Designing a helical minibinder against tail tubular protein A

A tryptophan, with its broad indole ring, was the most distinctive residue of the site chosen on tail tubular protein A from Elusimicrobiota. Around it lay a largely helical surface of nonpolar side chains interspersed with charged ones. The target chain, possibly a single domain of the protein, was: MNSKTTICNLALAYLGQAPISSLQQNNEPARWLQLFYEPVRDEVLRTHNWAFATAEKPLVCVQTPVATGGDYLYQYPADALFIRRVYVAGAENLAFTERFDPTLNQRVLCAAQPHAVACYTRRITDETQFDPAFVKCFALALAGDCALALTGDIELAAQLQQKYTLYLEEARRANMSERVTFVPQKDAFSEVR

The starting minibinder, 63 residues long, was: DAHRARQREELLPEYRRFVREVRAAFASGSARKSPESYRIFTELVGKTLKKFGKLFKKLFFED

Predicted starting complex, target first:
Amino acid sequence: MNSKTTICNLALAYLGQAPISSLQQNNEPARWLQLFYEPVRDEVLRTHNWAFATAEKPLVCVQTPVATGGDYLYQYPADALFIRRVYVAGAENLAFTERFDPTLNQRVLCAAQPHAVACYTRRITDETQFDPAFVKCFALALAGDCALALTGDIELAAQLQQKYTLYLEEARRANMSERVTFVPQKDAFSEVR
Amino acid sequence: DAHRARQREELLPEYRRFVREVRAAFASGSARKSPESYRIFTELVGKTLKKFGKLFKKLFFED
């Protein structure tokens, strides 16, 4: 069962270091892990469209175009870490930009069409929701960032980066397989649907 | 102390940039082109790590 402590101890194991009892422990490994934990978590969440962190929902329009051909402004979802794509139902992806709007005093997404839907990565902070493949990638990334601070070993830091890259690619392949459901392939000569 | 708070805010991003640069230099092979290049690289990394260690101890790990 995932917790901050269990994930950090997996990272320490990759470093050949003794486990800690908690991140609140007053020792050097716990201090470094505490500093890196949240930045590394969010970074790994951004590297791939993880199924457990994916959300898809209609955007809230906060301003309609002032002039013909102008943009609709949508509220940036509060739980979004990264917007992956925006679309309108029944159509493919819609071009969009992101900005802070000083008049509305909020982040907005700008797109040319009404009724936009966003697919985005949620910031997940509850470790019990983490997919096992994500946990391993996260622990490897955390170990890689902490390796220099805890060991001074450049070779180990580089090896952990290589392992992270390799396992992340393996997790991407596994994730793609898990997302693939049976999708009826149209007959090559059929136009129905 | 506003100066100290600003130092704390800047330190972790600066350290993470350093770590990324070290890993990139090693992965590209540029730091390993010769034994002399590797020696210079590891010596520079070691000195910089010591500097960061002192700053983290002072700003974050101090009792």
């Amino acid at each position: 069962m995932n917790s901050k402590t269990t994930i950090c101890n997996l990272a320490l194991a990759y470093l050949g270091q003794a486990p800690i009892s908690s991140l609140q422990q007053n020792n050097e490994p716990a201090r470094w892990l505490q500093l890196f934990y949240e930045p590394v978590r969010d970074e790994v969440l951004r590297t791939h469209n993880w199924a457990f962190a994916t959300a898809e929902k209609p955007l809230v329009c906060v301003q309609t175009p002032v002039a013909t051909g102008g943009d609709y402004l949508y509220q940036y979802p509060a739980d979004a870490l990264f917007i992956r794509r925006v679309y309108v139902a029944g159509a493919e992806n819609l071009a969009f930009t992101e900005r802070f709007d000083p008049t509305l005093n909020q982040r907005v997404l700008c797109a040319a069409q009404p009724h936009a839907v966003a697919c985005y990565t949620r910031r997940i902070t509850d470790e019990t929701q983490f997919d096992p493949a994500f946990v391993k990638c996260f622990a490897l990334a955390l170990a890689g960032d902490c390796a220099l601070a805890l060991t001074g070993d450049i070779e180990l830091a580089a090896q952990l980066q290589q392992k992270y890259t390799l396992y992340l690619e393996e997790a991407r392949r596994a994730n793609m397989s898990e997302r693939v459901t049976f999708v009826p392939q149209k007959d090559a000569f059929s136009e129905v649907r | 102390d506003a100066h100290r708070a600003r130092q704390r805010e800047e330190l972790l991003p600066e350290y993470r940039r350093f770590v990324r640069e070290v890993r990139a230099a090693f992965a590209s092979g540029s730091a390993r082109k010769s034994p002399e290049s590797y020696r210079i690289f590891t010596e520079l990394v070691g000195k910089t790590l010591k500097k960061f260690g002192k700053l983290f101890k002072k700003l974050f790990f101090e009792d």

All structures and binding outcomes described here were predicted by computer, and none was measured.

The binder met the target with two helices. Its L12, Y15, F56, F60 and F61 covered the patch formed by target W32, L35 and F36, while its V19, V22, F26, F41, T42, V45 and L49 gathered around target L148 and I154. Binder R16 and R23 formed salt bridges. Each mutant was made from the running best, initially this design, and compared with it.

1. The L12N mutant was a far poorer predicted binder. In the first helix of the binder, L12 had rested against target F36, whereas the mutant could not be placed on the target with any confidence. Asparagine is close to leucine in size but ends in a polar amide, which probably made an unsuitable partner for the aromatic ring.

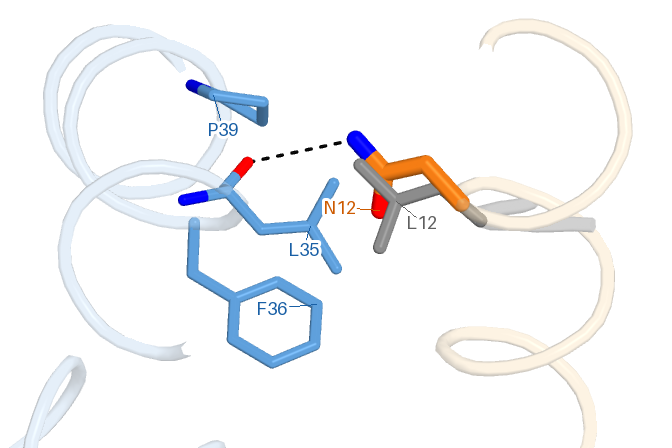
L12N near target L35, F36 and P39, with the old side chain in gray, the new one in orange and target residues in blue. Throughout, dashed lines are the polar contacts of just the one model drawn; the text follows the consensus of the predictions, so the two can differ.

2. With L12Y, computed binding went down. Again no reliable complex emerged to show what replaced the leucine's contact with target F36. Tyrosine offers ample nonpolar surface, so its rigid bulk or its hydroxyl may have been hard to accommodate.

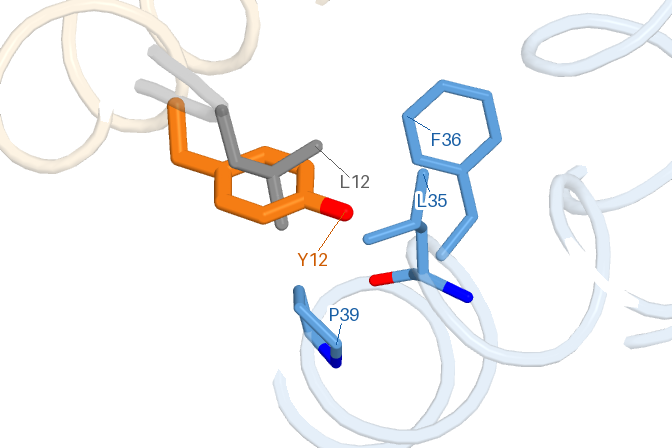
L12Y beside target L35, F36 and P39.

3. F26W was predicted to be advantageous. Farther along the first helix, the phenylalanine had lain against target I154, E155 and A158. Tryptophan kept these contacts and added a hydrogen bond to E155. Nearby, binder R23 gained a hydrogen bond to the backbone of target G144 and contacts with A157 and A158. An indole, being a large ring with an NH donor, plausibly suited a spot where nonpolar residues adjoined a carboxylate. This mutant became the running best.

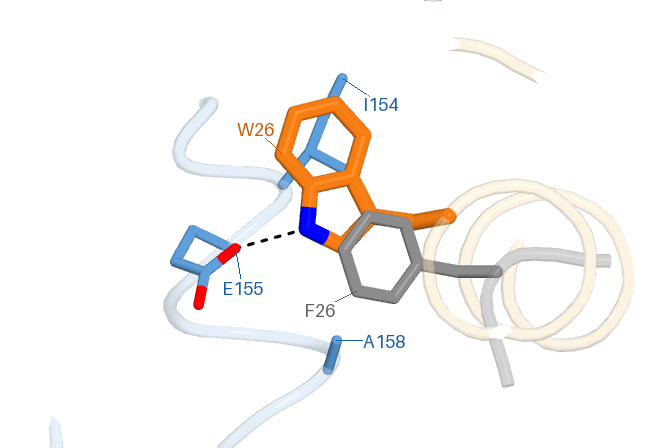
F26W with target I154, E155 and A158.

4. V22D ranked far worse. Binder V22 had been seated against target L148 and I154, and the aspartate mutant yielded no dependable binding arrangement. The likely cause was the cost of stripping water from a carboxylate and placing it between aliphatic side chains that could not compensate its charge.

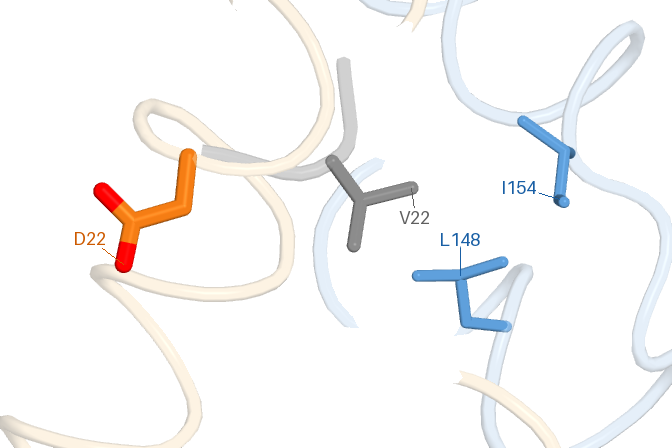
V22D laid onto the earlier design's pose, with target L148 and I154.

5. For R23H+F61I, the modelled interaction became much weaker. Histidine still touched target A158 and Q161, but lost the arginine's contact with A157 and its hydrogen bonds to Q161 and the G144 backbone. At the end of the second helix, isoleucine reached only target R31, where phenylalanine had also covered W32 and L35. Both replacements were shorter, and this mutant alone could not apportion the loss between them.

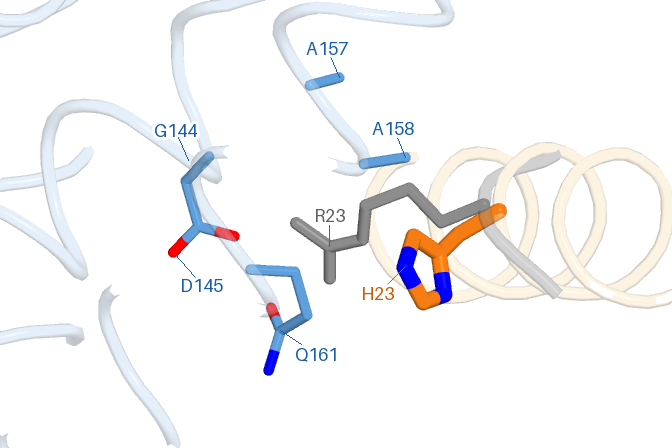
The R23H substitution with target G144, D145, A157, A158 and Q161.

6. V19Y gave a poorer predicted binder. Valine, in the first helix, had touched target L148. Tyrosine retained that contact, extended to target G144 and A157, and hydrogen-bonded to the G144 backbone. However, binder R23 lost its own bond to that backbone and its contacts with A157 and A158, and binder K57 came close to the like-charged target R31. The ring apparently competed with the arginine, a cost that new contacts from binder V45 and L49 did not offset.

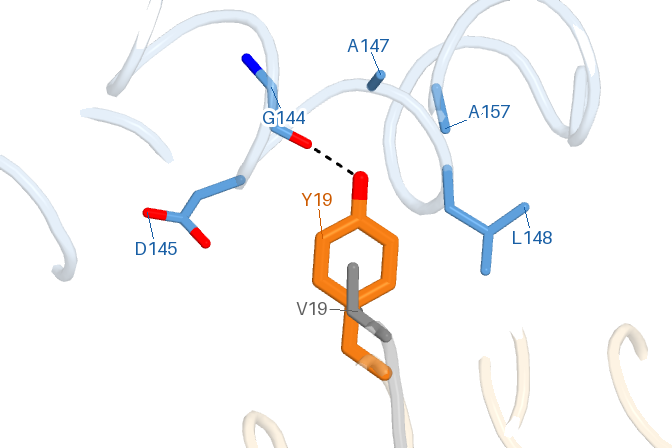
V19Y among target G144, D145, A147, L148 and A157.

7. L49F ranked worse. In the second helix, leucine had met target L148, but phenylalanine lay against W32 and A149 instead. Binder Y15 also lost its hydrogen bond to the A149 backbone, although binder R23 added a contact with target G144. The larger ring may have disturbed a close fit while giving up useful packing on L148.

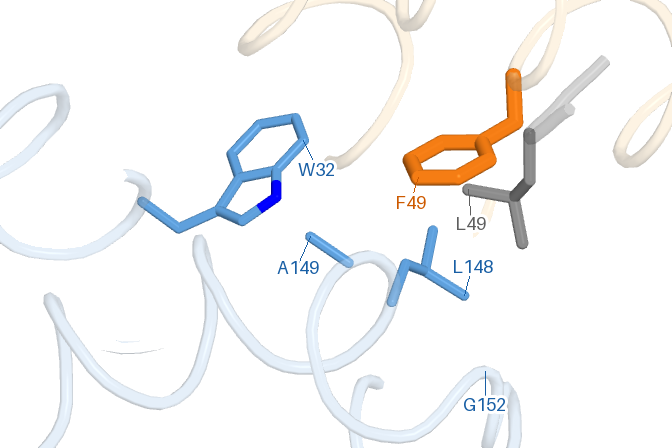
L49F with target W32, L148, A149 and G152.

8. R23K+F61Y lowered computed binding. Lysine preserved the positive charge, the hydrogen bond to the target G144 backbone and the contact with A157, but no longer engaged A158 or Q161. Tyrosine at 61 touched target R31 without reaching W32 or L35, and binder F60 also left L35. Though chemically conservative, both substitutions shed contacts, and either could have been responsible.

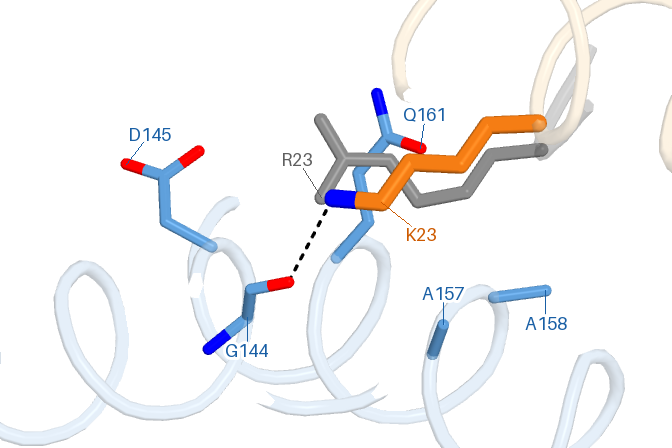
The R23K substitution with target G144, D145, A157, A158 and Q161.

9. L12V was predicted to be tolerated, ranking about level with the running best. Valine touched target F36 just as leucine had. Set beside asparagine and tyrosine, it suggested that a modest aliphatic surface was sufficient here. With no gain, L12 was retained.

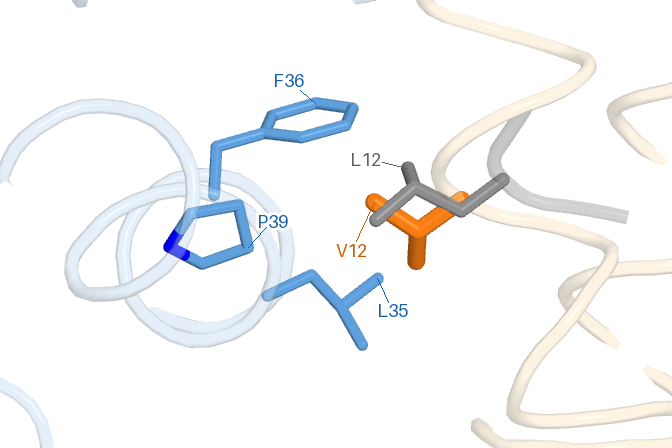
L12V next to target L35, F36 and P39.

10. R23P+L49Y was a much poorer predicted binder. No trustworthy complex was obtained, so the fate of the arginine's hydrogen bonds and of the leucine's contact with target L148 could not be followed. Proline lacks a backbone NH and tends to disrupt helices, while tyrosine put a ring where phenylalanine had already fared poorly. Either or both may have contributed.

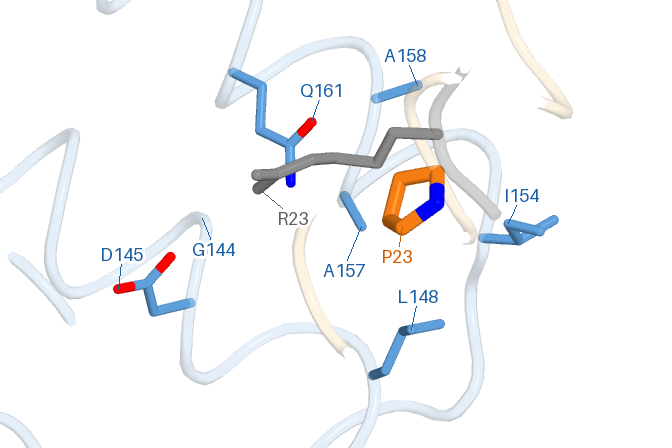
The R23P substitution with target G144, D145, L148, I154, A157, A158 and Q161.

11. V45L was predicted to be severely damaging. Valine in the second helix had touched target I154, whereas leucine met A158 and the binder shifted on the target. Binder Y15 lost target W32 and its bond to the A149 backbone, and binder R16 lost target F36. New interactions, including a salt bridge from binder R23 to target D145, did not compensate. The fit around I154 was probably too close for a longer, differently branched side chain.

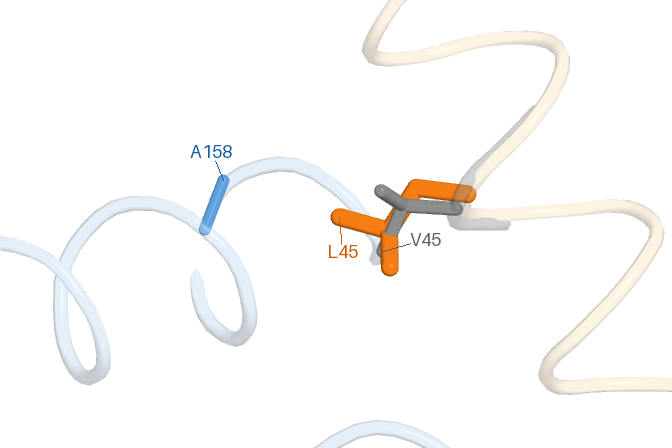
V45L with target A158, the old binder laid onto the new pose.

12. With R16D, computed binding fell steeply. This arginine in the first helix had leaned on target F36 and formed salt bridges with E43 and D145, and without it the binder's placement became uncertain. Aspartate presumably turned attraction to the acidic pair into repulsion, and it lacked the long chain that had lain against the ring.

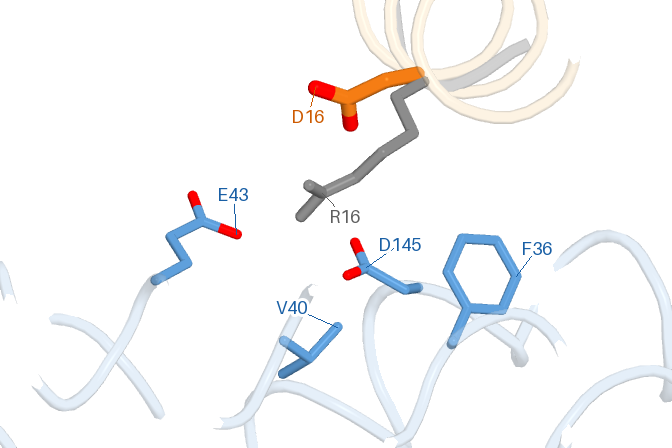
R16D with target F36, V40, E43 and D145.

13. F61M made the modelled interaction stronger. Phenylalanine had covered target R31, W32 and L35. Methionine kept R31 but otherwise turned to E28 and the loop residues N26 and N27. Binder F56 gained target R31 and binder Y15 gained packing on target A149, while binder R23 lost A157 and A158. A flexible, unbranched side chain may have followed this edge of the site better than a ring. The mutant, now carrying F26W+F61M, became the running best.

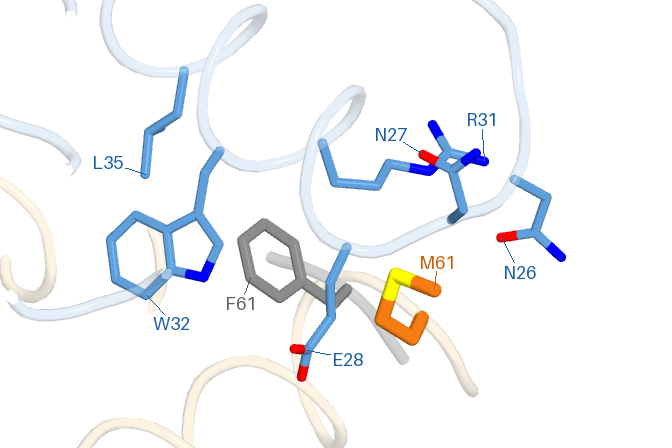
F61M with target N26, N27, E28, R31, W32 and L35.

14. The R23A mutant ranked worse. Alanine touched target A158 and Q161 but could not reproduce the arginine's hydrogen bonds to Q161 and the G144 backbone. Several contacts of binder L12 and Y15 also disappeared, while binder R20 gained a salt bridge to target E43. Since alanine favors helices, the decline more likely reflected lost interactions than a weakened fold.

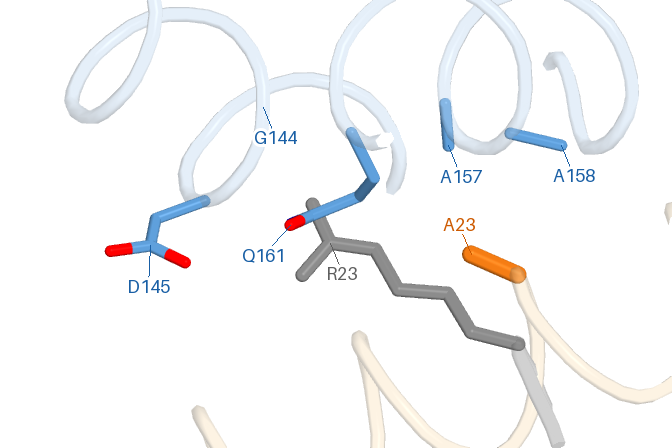
R23A with target G144, D145, A157, A158 and Q161.

15. R23H, this time alone, sharply reduced computed binding. Histidine touched only target A157, with no hydrogen bond to G144 or Q161, and binder M61 lost target N27. This substitution could therefore have accounted for much of the decline in mutant 5, although the background differed. The contacts did not explain why histidine cost more than alanine.

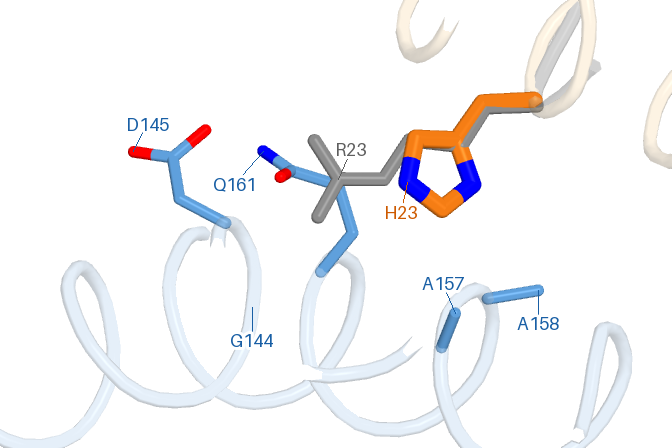
R23H with target G144, D145, A157, A158 and Q161.

16. Y15F+G53K was a better predicted binder. Phenylalanine kept the tyrosine's packing on target W32, F36 and A149 but, lacking a hydroxyl, gave up hydrogen bonds to the D145 and A149 backbones. In the second helix, where glycine had made no consistent contact, lysine formed a salt bridge with target E28 and its own hydrogen bond to the A149 backbone. Binder R23 regained target A157 and A158, and binder V19 lost L148. Lysine may have taken over part of the hydroxyl's role and steadied the helix, but neither substitution was tested alone. Both were carried into the new running best.

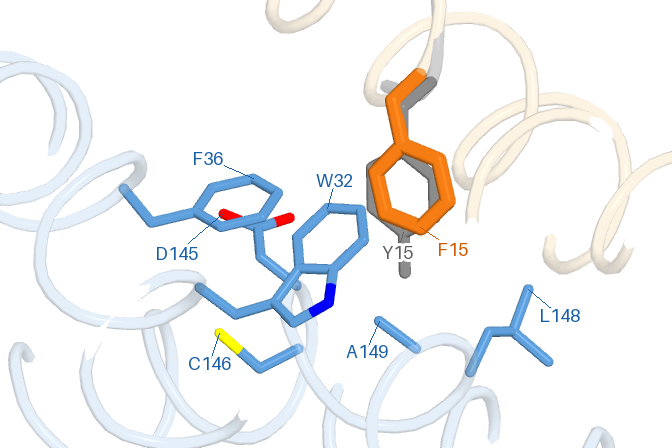
The Y15F substitution with target W32, F36, D145, C146, L148 and A149.

17. L12K+M61F left computed binding essentially unchanged. Leucine had by now been touching target L35, F36 and P39. Lysine kept the first two and hydrogen-bonded to the L35 backbone, its methylene chain perhaps supplying the aliphatic surface that asparagine lacked. Phenylalanine at 61 returned to target W32 and L35, keeping R31 but leaving N27 and E28. Opposing effects could have cancelled, so neither substitution was shown to be neutral alone, and neither was kept.

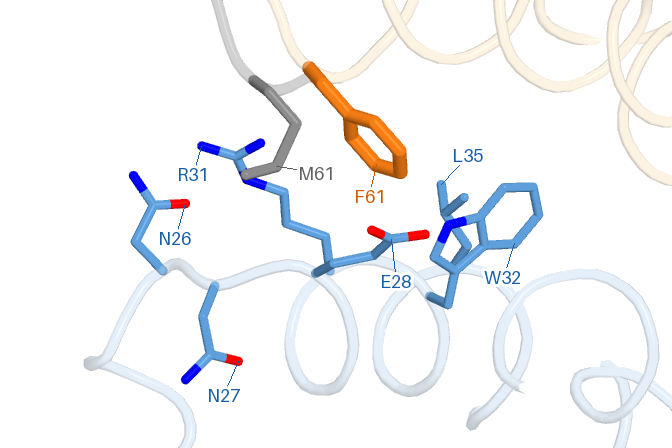
The M61F substitution with target N26, N27, E28, R31, W32 and L35.

18. F18G+F56M ranked far worse. Binder F18 had only grazed target L148, and glycine made no lasting contact. Methionine at 56 met the same target residues as phenylalanine: R31, W32 and L35. Elsewhere, binder F15 lost target A149, and binder M61 lost N27 and E28. These changes hardly explained so large a fall. Glycine may have loosened the first helix or the binder's core, or methionine may have packed less well, but the effects were not separated.

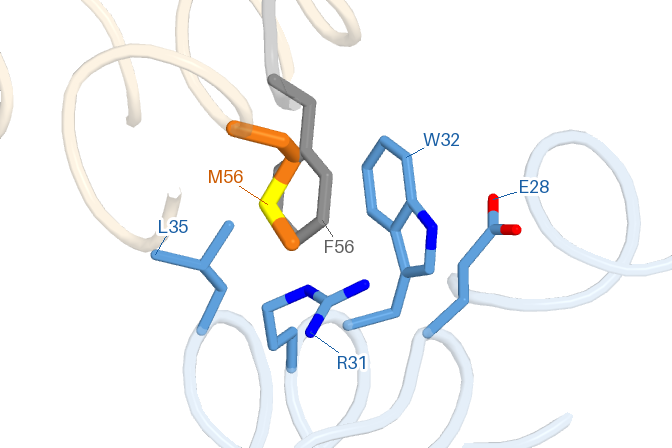
The F56M substitution with target E28, R31, W32 and L35.

The best design overall was mutant 16, which carried Y15F+F26W+G53K+F61M. It was a far better predicted binder than the starting design, and its interface was modelled with confidence. Its sequence was: DAHRARQREELLPEFRRFVREVRAAWASGSARKSPESYRIFTELVGKTLKKFKKLFKKLFMED

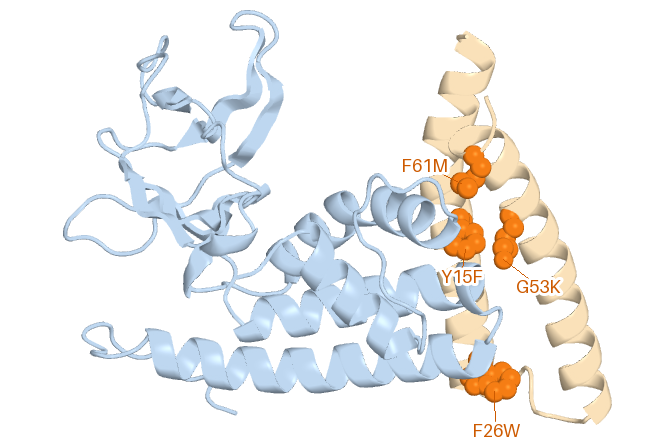
The whole final complex, with the target in pale blue, the binder in pale orange and side chains that differ from the start as orange spheres.

For this target, the predictions favored two nonpolar contact areas supported by long, basic side chains. Target W32, L35 and F36 were covered by binder F15, F56 and F60, with leucine or valine at 12. Target L148 and I154 were met by binder F41 and the aliphatic V22, V45 and L49, with tryptophan at 26 adjoining E155. Arginine was preferred at 16, facing target E43 and D145, and at 23, reaching Q161 and the G144 backbone. Toward target E28, the predictions favored methionine at 61 and, in combination with F15, lysine at 53.

They disfavored extra bulk at binder positions 19, 45 and 49, acidic residues at 16 and 22, asparagine or tyrosine at 12, and shorter side chains at 23. The pair F18G+F56M was likewise disfavored. Additional contacts did not assure better predicted binding when they displaced existing ones.